The target is RatA, the ribosome-associated toxin of a RatAB toxin-antitoxin module from Solirubrobacterales. The sequence shown may be a single domain of the protein.

Target sequence: MYGELRTEVIDAPPQACFDALTDFDALPSWQGAVKAARVLERDEAGRGRVIEFEVDARVKRVTYRLRQIYEEPVRIGSEYLGGDFRDFAGEWRFVALDDGRTRAELDLRIDPGRFVPGPVRAAIADAVMRRSLADLKRHFAT

The site brings helices and loops near the start of the chain together with its C-terminal end, offering a mixture of charged and nonpolar groups. The binder is a nanobody of 114 residues, numbered sequentially rather than by an antibody scheme.

Starting design: QVQLVESGGGLVQVGGSLRLSCVVSGSLFRYARMGWYRQAPGKRREMVADIIGSKYIRYAGSVKGRFTISRDNAKKTSYLQMNNVKPEDTGVYYCRLFQKEDYWGQGTQVTVSS

Predicted complex (target, then binder):
Amino acid sequence: MYGELRTEVIDAPPQACFDALTDFDALPSWQGAVKAARVLERDEAGRGRVIEFEVDARVKRVTYRLRQIYEEPVRIGSEYLGGDFRDFAGEWRFVALDDGRTRAELDLRIDPGRFVPGPVRAAIADAVMRRSLADLKRHFAT
Amino acid sequence: QVQLVESGGGLVQVGGSLRLSCVVSGSLFRYARMGWYRQAPGKRREMVADIIGSKYIRYAGSVKGRFTISRDNAKKTSYLQMNNVKPEDTGVYYCRLFQKEDYWGQGTQVTVSS
């Protein structure tokens, strides 16, 4: 299954973008829908490997777990470990631009389950995709 | 209700030092982005420094090497240490909190005299 790729130019280098999106203690302060991001396991470098996310999807609060797959500072991939969604596939990429900024790329697909009404399903997907990139851009704007 | 209160401003001699504090009252997310801005008379408010998350710090070029931003999460406080101040550092200094909403303090005056 193919997901939609969205991009945004961020006023920070790739390492700063990577650090911001893997600083799970800080995520709820700026990633719009995120209520909590709890690190359940860490890798040998101390980075969060298994994260439990609690997200406000407007009509419902959802909880799920991801295993993070890192290529620092250029990629954050994920493996869905289960939760309130039927399935989740997500990947961030960070491409350095000539002026020291970053083109952030988010490829994200969410299957909230078959008993979720169409309008609610669309609102969840849109909120996660649009909000994640817009919030990253705002997070580094001066 | 979230409020920011700056303190520590005042008169300082050229080449001197001053430490500004910004205390947050109300709800504060851990490691929320905090920044310091300043405005001289007749000029735009400009960013001086900020801390983004647990470890990313930025400075305006005009203050790099002279000013240091820090925070104490237990005290819900951000600090701006101003060293080797210059006349052009004169202005009202504002604390800014970037969390799901954007908050500003009322400002504290810094006046650099020769």

All structures and binding effects described here are computed by a model, not measured. Each step makes one or more replacements in the binder and is compared with the baseline, the best design up to that point.

At the outset, the binder's CDR1 reaches target D25, P28 and S29 through F29 and R30, and the target's C-terminus through R33. CDR2 lies against target A16, D19, D23, H139 and F140, CDR3 meets the stretch from S29 to V34, and framework M47 rests on target T142.

Step 1 makes R33K + K100V, and the modelled interface deteriorates sharply. In the baseline, R33 rests on target H139 and hydrogen-bonds to the backbone of H139 and A141, while K100 in CDR3 bonds to the backbone of target S29, G32 and V34. The variant has no reliable pose, so its contacts cannot be read. Disturbing both parts of the site at once may be the problem.

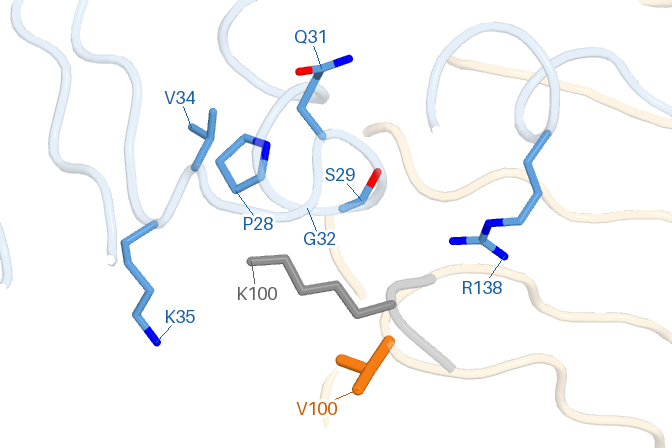
K100V from step 1, overlaid on the earlier design's pose, with the old side chain gray, the new one orange and target residues including S29, G32 and V34 blue. Here and below, any dashes link polar atoms that lie close in one sampled model; some don't hold up in repeat predictions, and the text doesn't count them.

Step 2 makes K100V alone, and predicted binding is weaker. Valine keeps the main-chain hydrogen bond to target S29, which needs no particular side chain, but it has no amino group to reach the backbone of G32 and V34. The decline is milder than in step 1, so R33K adds to the damage in that pairing.

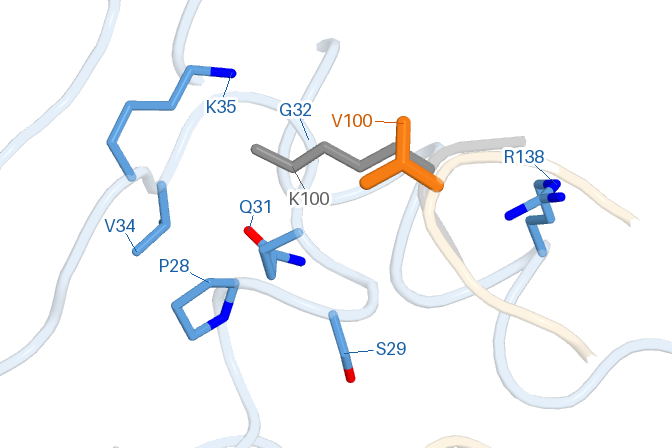
K100V beside target S29, G32 and V34.

Step 3, R33K + F98A, outperforms the baseline in silico. K33 preserves the hydrogen bonds to the target backbone at H139 and A141, though it no longer lies against H139. F98 in CDR3 only grazes target S29, and alanine makes no lasting contact. Elsewhere, binder F29 leaves target P28 and S29, and K100 loses its bond to G32. These losses do not explain a gain, and neither replacement can be credited separately. Both enter the baseline.

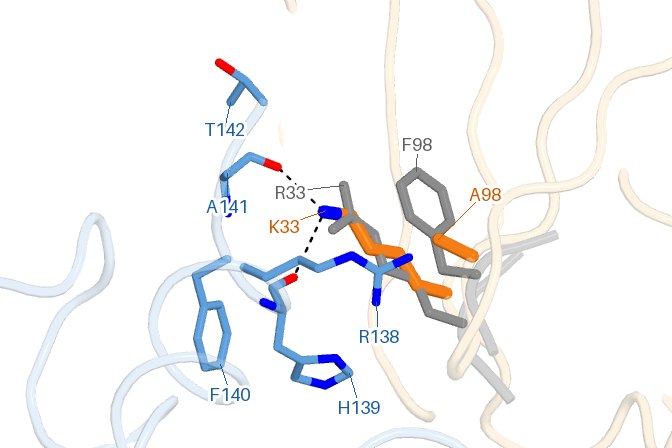
R33K + F98A with target residues R138 to T142.

Step 4 tries K55W + Y56L + D102E, which is predicted to impair binding severely. No dependable pose emerges. In the baseline, CDR2 residue K55 forms a salt bridge with target D19, its neighbor Y56 covers target A12, P13, A16 and F140, and D102 in CDR3 pairs with target R138. The replacements remove a charge, shrink a nonpolar contact surface and lengthen an acid, and any of these could be responsible.

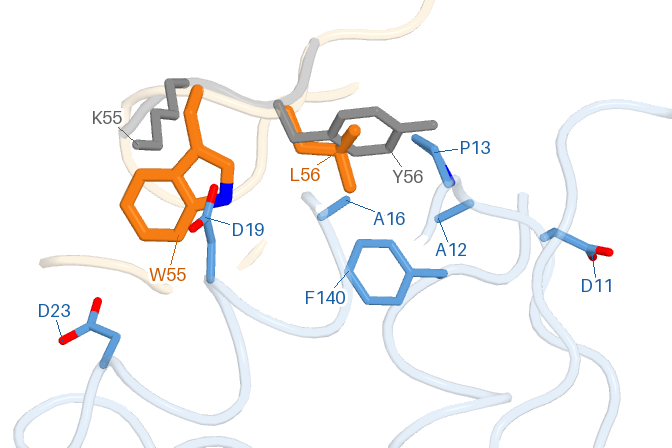
Y56L and K55W superimposed on the earlier design's pose, near target A12, P13, A16, D19 and F140.

With Y31Q + K33R + Y56W in step 5, predicted binding is much weaker, and the model cannot place the binder with confidence. Glutamine removes the CDR1 ring that rests on target A26. Tryptophan stays aromatic but may be too bulky for the patch that Y56 covers. Arginine at 33 works in the starting design, which makes it a less obvious suspect, though its surroundings have changed.

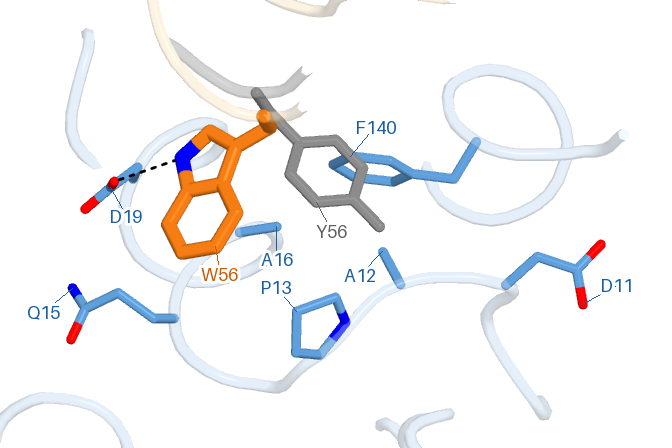
Y56W among target A12, P13, A16 and F140.

Step 6, K33G + E101D, underperforms by a wide margin in silico and leaves the pose uncertain. E101 in CDR3 only brushes target R138, whereas K33 bonds to the target backbone at H139 and A141. Glycine has no side chain to make those bonds, so it is the likelier cause.

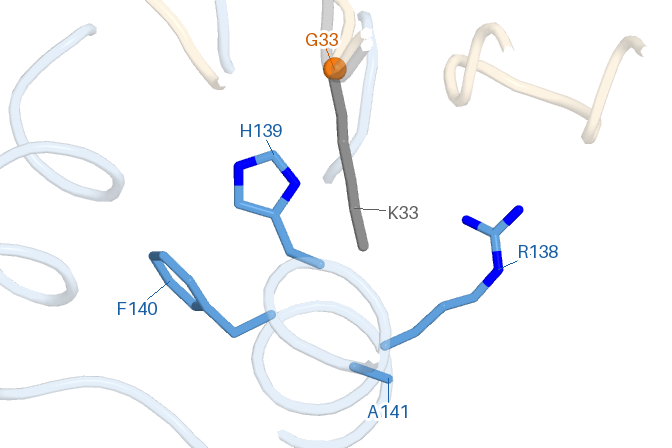
K33G mapped onto the earlier design's pose, facing target H139 and A141.

Step 7 makes Y31H + E101D, and predicted binding is essentially unchanged. Histidine keeps a ring against target A26 and adds a hydrogen bond to target D23, while D101 is as marginal to R138 as E101 is. The tolerance of E101D here strengthens the case against glycine in step 6. The baseline stays as it is.

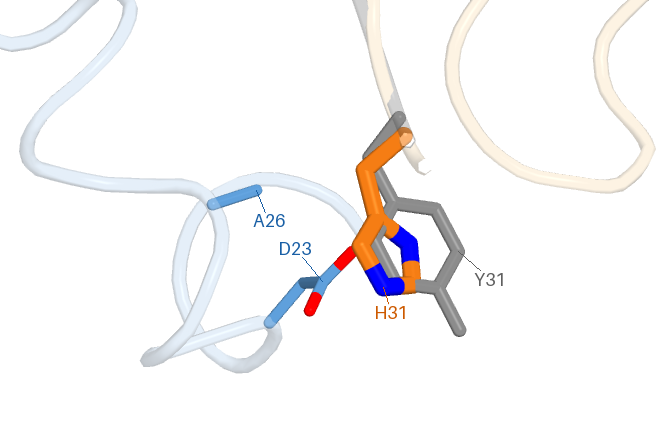
Y31H next to target D23 and A26.

In step 8, I52S makes the modelled interface deteriorate drastically. I52 in CDR2 presses against the rings of target H139 and F140, and with serine there is no credible pose. Because this is a single replacement, the loss can be assigned to it. A small polar side chain presumably cannot supply the nonpolar surface these rings need.

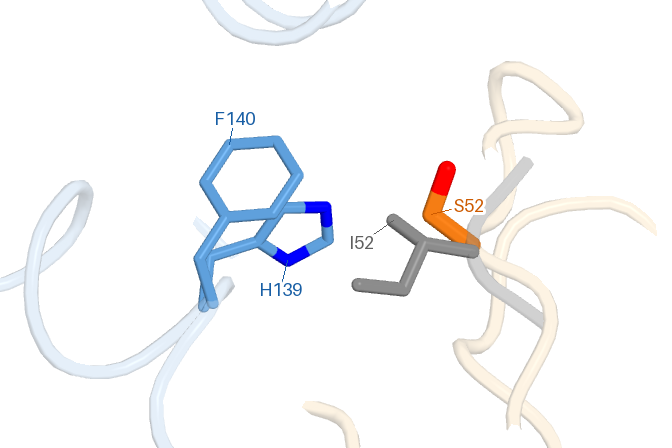
I52S opposite target H139 and F140.

Step 9 makes Q99T in CDR3, and the modelled interface improves. Glutamine lies against target S29 and uses its backbone to bond to target R138, whereas threonine only skims both. The contacts therefore give no clear reason for the gain. One possibility is that a short, beta-branched residue helps the loop hold a suitable shape. T99 is carried forward.

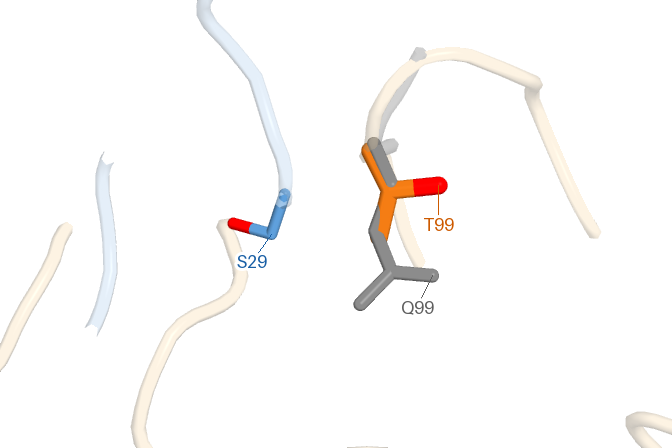
Q99T near target S29.

Step 10 applies K100V to this baseline and is predicted to impair binding. Lysine now bonds to the backbone of target P28 and S29 and lies along S29, W30 and G32, although its charge sits near target K35. Valine retains the S29 main-chain bond and the W30 contact, and gains a backbone bond to target R138. It gives up the rest, and binder K33 loses a contact with target H139. Relief from charge repulsion apparently does not cover these losses.

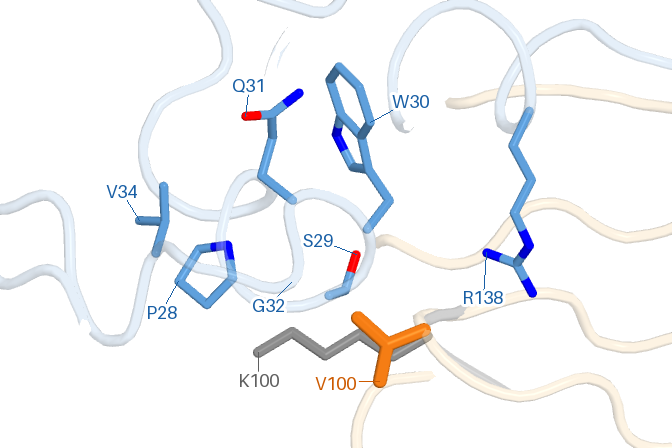
K100V alongside target P28, S29, W30 and G32.

Step 11 combines M34V + R96Y + K100V, and predicted binding is stronger. V100 again bonds to target S29 and touches W30. Neither position 34 in CDR1 nor position 96 in CDR3 contacts the target steadily, before or after. Elsewhere, framework Y37 gains a contact with target T142 and R58 in CDR2 gains a bond to the A141 backbone, while K33 loses its packing on H139 and K55 its salt bridge with D19.

Since K100V alone underperforms on the same baseline, the gain depends on M34V, R96Y or both, perhaps through a change in how the binder sits on the target. All three replacements join the baseline.

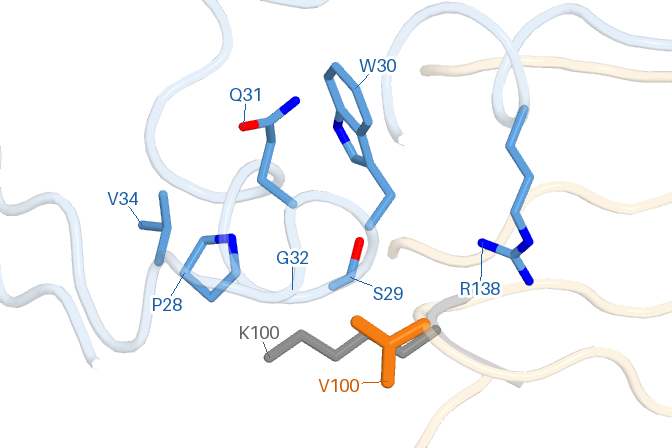
K100V from step 11, with target P28, S29, W30 and G32.

Y31S + R58S + A98T, in step 12, greatly underperforms in silico and yields no trustworthy pose. Y31 now rests on target D25 and A26, with a backbone bond to S29. R58 lies on target F140 and bonds to the backbone of D11, F140 and A141. Serine is probably too short for either role, and A98 has little contact to lose, but the three effects cannot be separated.

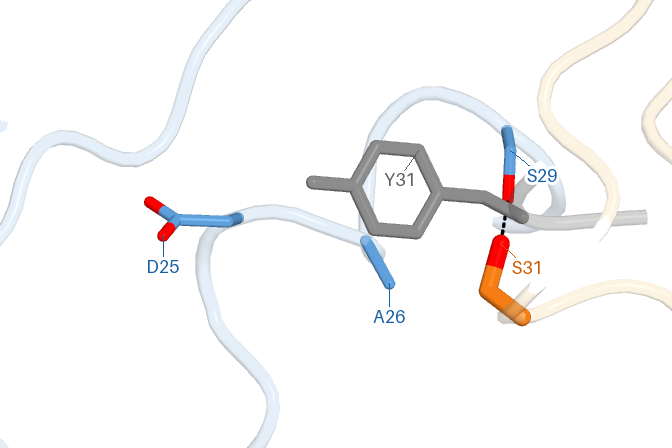
Y31S by target D25, A26 and S29.

Step 13 makes K55H + R58Y, and predicted binding falls steeply, with the pose unresolved. K55 by now hardly reaches target D19, so suspicion falls on position 58. Tyrosine offers a ring to target F140, but its hydroxyl cannot reproduce arginine's spread of hydrogen bonds to backbone carbonyls.

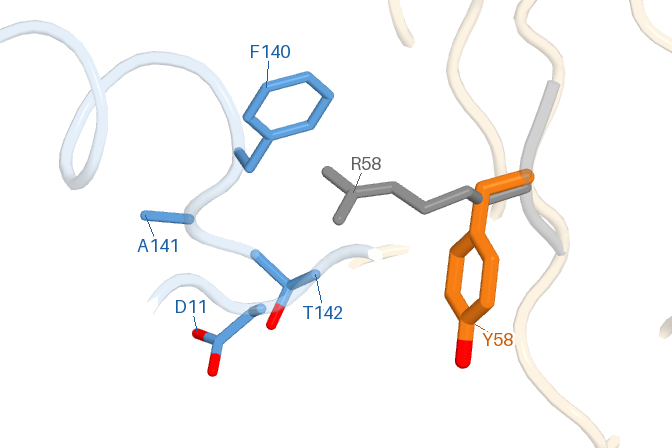
R58Y placed on the earlier design's pose, near target D11, F140 and A141.

The replacements in step 14 are Y31W + K33R + Y56H, and the modelled interface deteriorates badly. The binder finds no convincing placement. Each replacement stays within a broad chemical family, yet the ring against target D25 and A26 grows, the cation at H139 and A141 changes shape, and the ring over the A12 to A16 patch becomes smaller and more polar. Which of these matters is unknown.

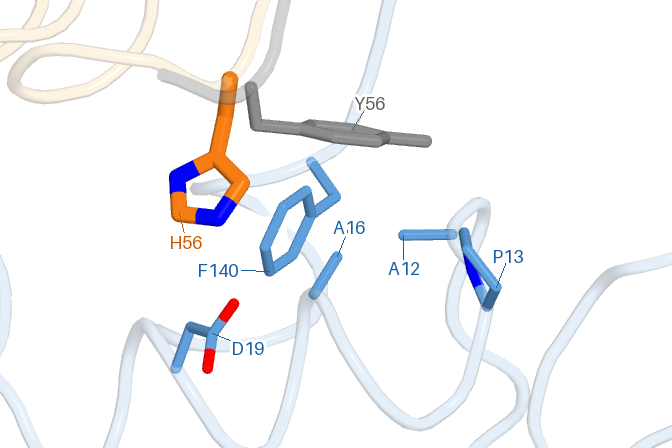
Y56H overlaid on the earlier design's pose, against target A12, P13, A16 and F140.

Step 15, Y31N + Y56D, is predicted to impair binding heavily and also lacks a reliable pose. Both tyrosines give way to short polar residues, removing the rings that cover target A26 and the patch beside F140. Aspartate at 56 would also put a charge against nonpolar side chains, which is usually costly.

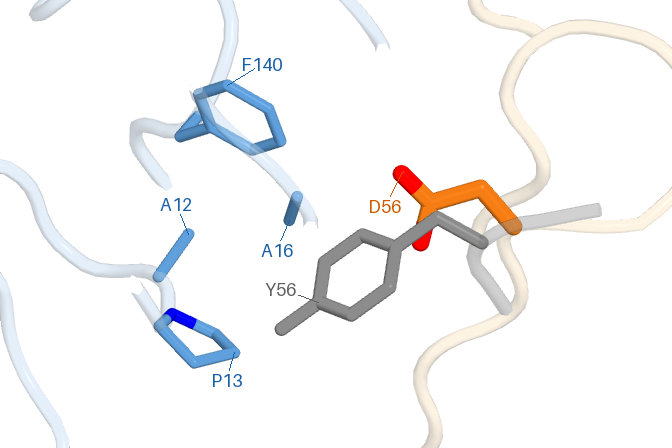
Y56D shown on the earlier design's pose, with target A12, P13, A16 and F140.

In step 16, R58T alone leaves predicted binding far weaker, with no well-defined pose. Threonine presumably can neither reach the target backbone at D11, F140 and A141 nor lie along the F140 ring. Losing this arginine could thus be enough to account for steps 12 and 13.

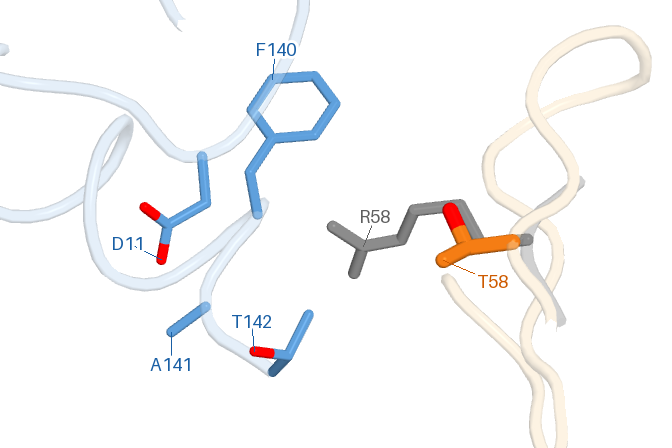
R58T facing target D11, F140, A141 and T142.

Step 17 makes Y31D, which underperforms markedly in silico. Aspartate still touches target A26, but loses the D25 contact and the S29 backbone bond, and it brings a negative charge close to target D23. Binder K55 regains its salt bridge with target D19 without rescuing the design. Repulsion and the missing ring are plausible causes, consistent with the tolerance of histidine in step 7.

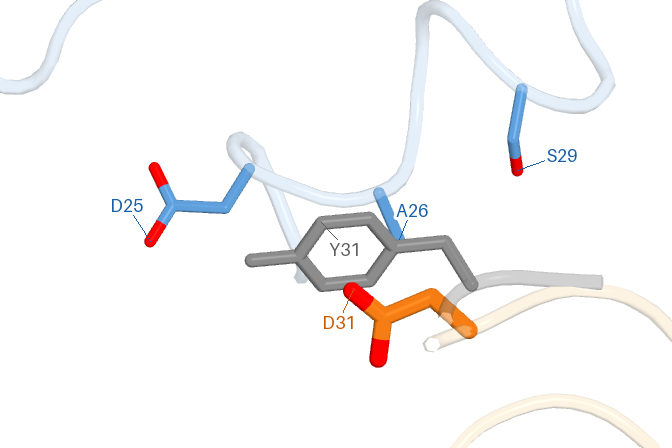
Y31D near target D25, A26 and S29.

With R58K in step 18, the modelled interface deteriorates substantially. Lysine still bonds to the backbone of target D11 and F140, but loses the A141 bond and the packing on F140. It touches target T142 instead, while binder Y37 loses that contact. Positive charge is evidently not enough, and arginine's flat guanidinium group, with its several hydrogen-bond donors, seems to be what fits.

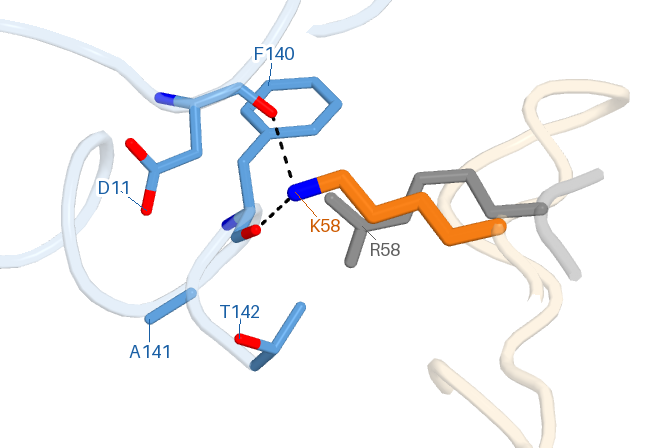
R58K with target D11, F140, A141 and T142.

The best design overall is the one from step 11, carrying R33K + M34V + R96Y + F98A + Q99T + K100V. Its predicted binding is far stronger than that of the starting design, and its interface is modelled with confidence.

Final design: QVQLVESGGGLVQVGGSLRLSCVVSGSLFRYAKVGWYRQAPGKRREMVADIIGSKYIRYAGSVKGRFTISRDNAKKTSYLQMNNVKPEDTGVYYCYLATVEDYWGQGTQVTVSS

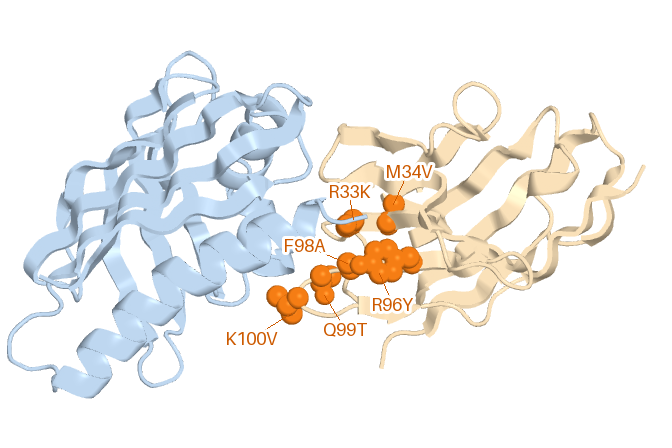
The whole final complex, with the target pale blue, the binder pale orange and the side chains that differ from the start as orange spheres.

The predictions favor a binder that grips the target's C-terminal end with both nonpolar contacts and hydrogen bonds to its backbone. The clearest preferences are arginine at 58, bonding to target D11, F140 and A141, and a nonpolar side chain such as isoleucine at 52, against H139 and F140. Position 33 suits a long hydrogen-bond donor, here lysine, directed at H139 and A141. Tyrosine at 56 covers target A12, P13, A16 and F140 and appears worth keeping, although it is never replaced alone. Position 31 favors a ring against target A26, either tyrosine or, in one paired test, histidine.

Around this core, binder Y37 and M47 rest on target T142, and D102 forms a salt bridge with target R138. Threonine is preferred to glutamine at 99, where the backbone bonds to R138 in the final model. Position 100 makes a main-chain bond to target S29 and touches W30, but valine there is favored only in the company of M34V + R96Y. The predictions argue against an acid at 31 near target D23, a small polar residue at 52, stripping the side chain from 33, and any of the tested substitutes for R58, even lysine.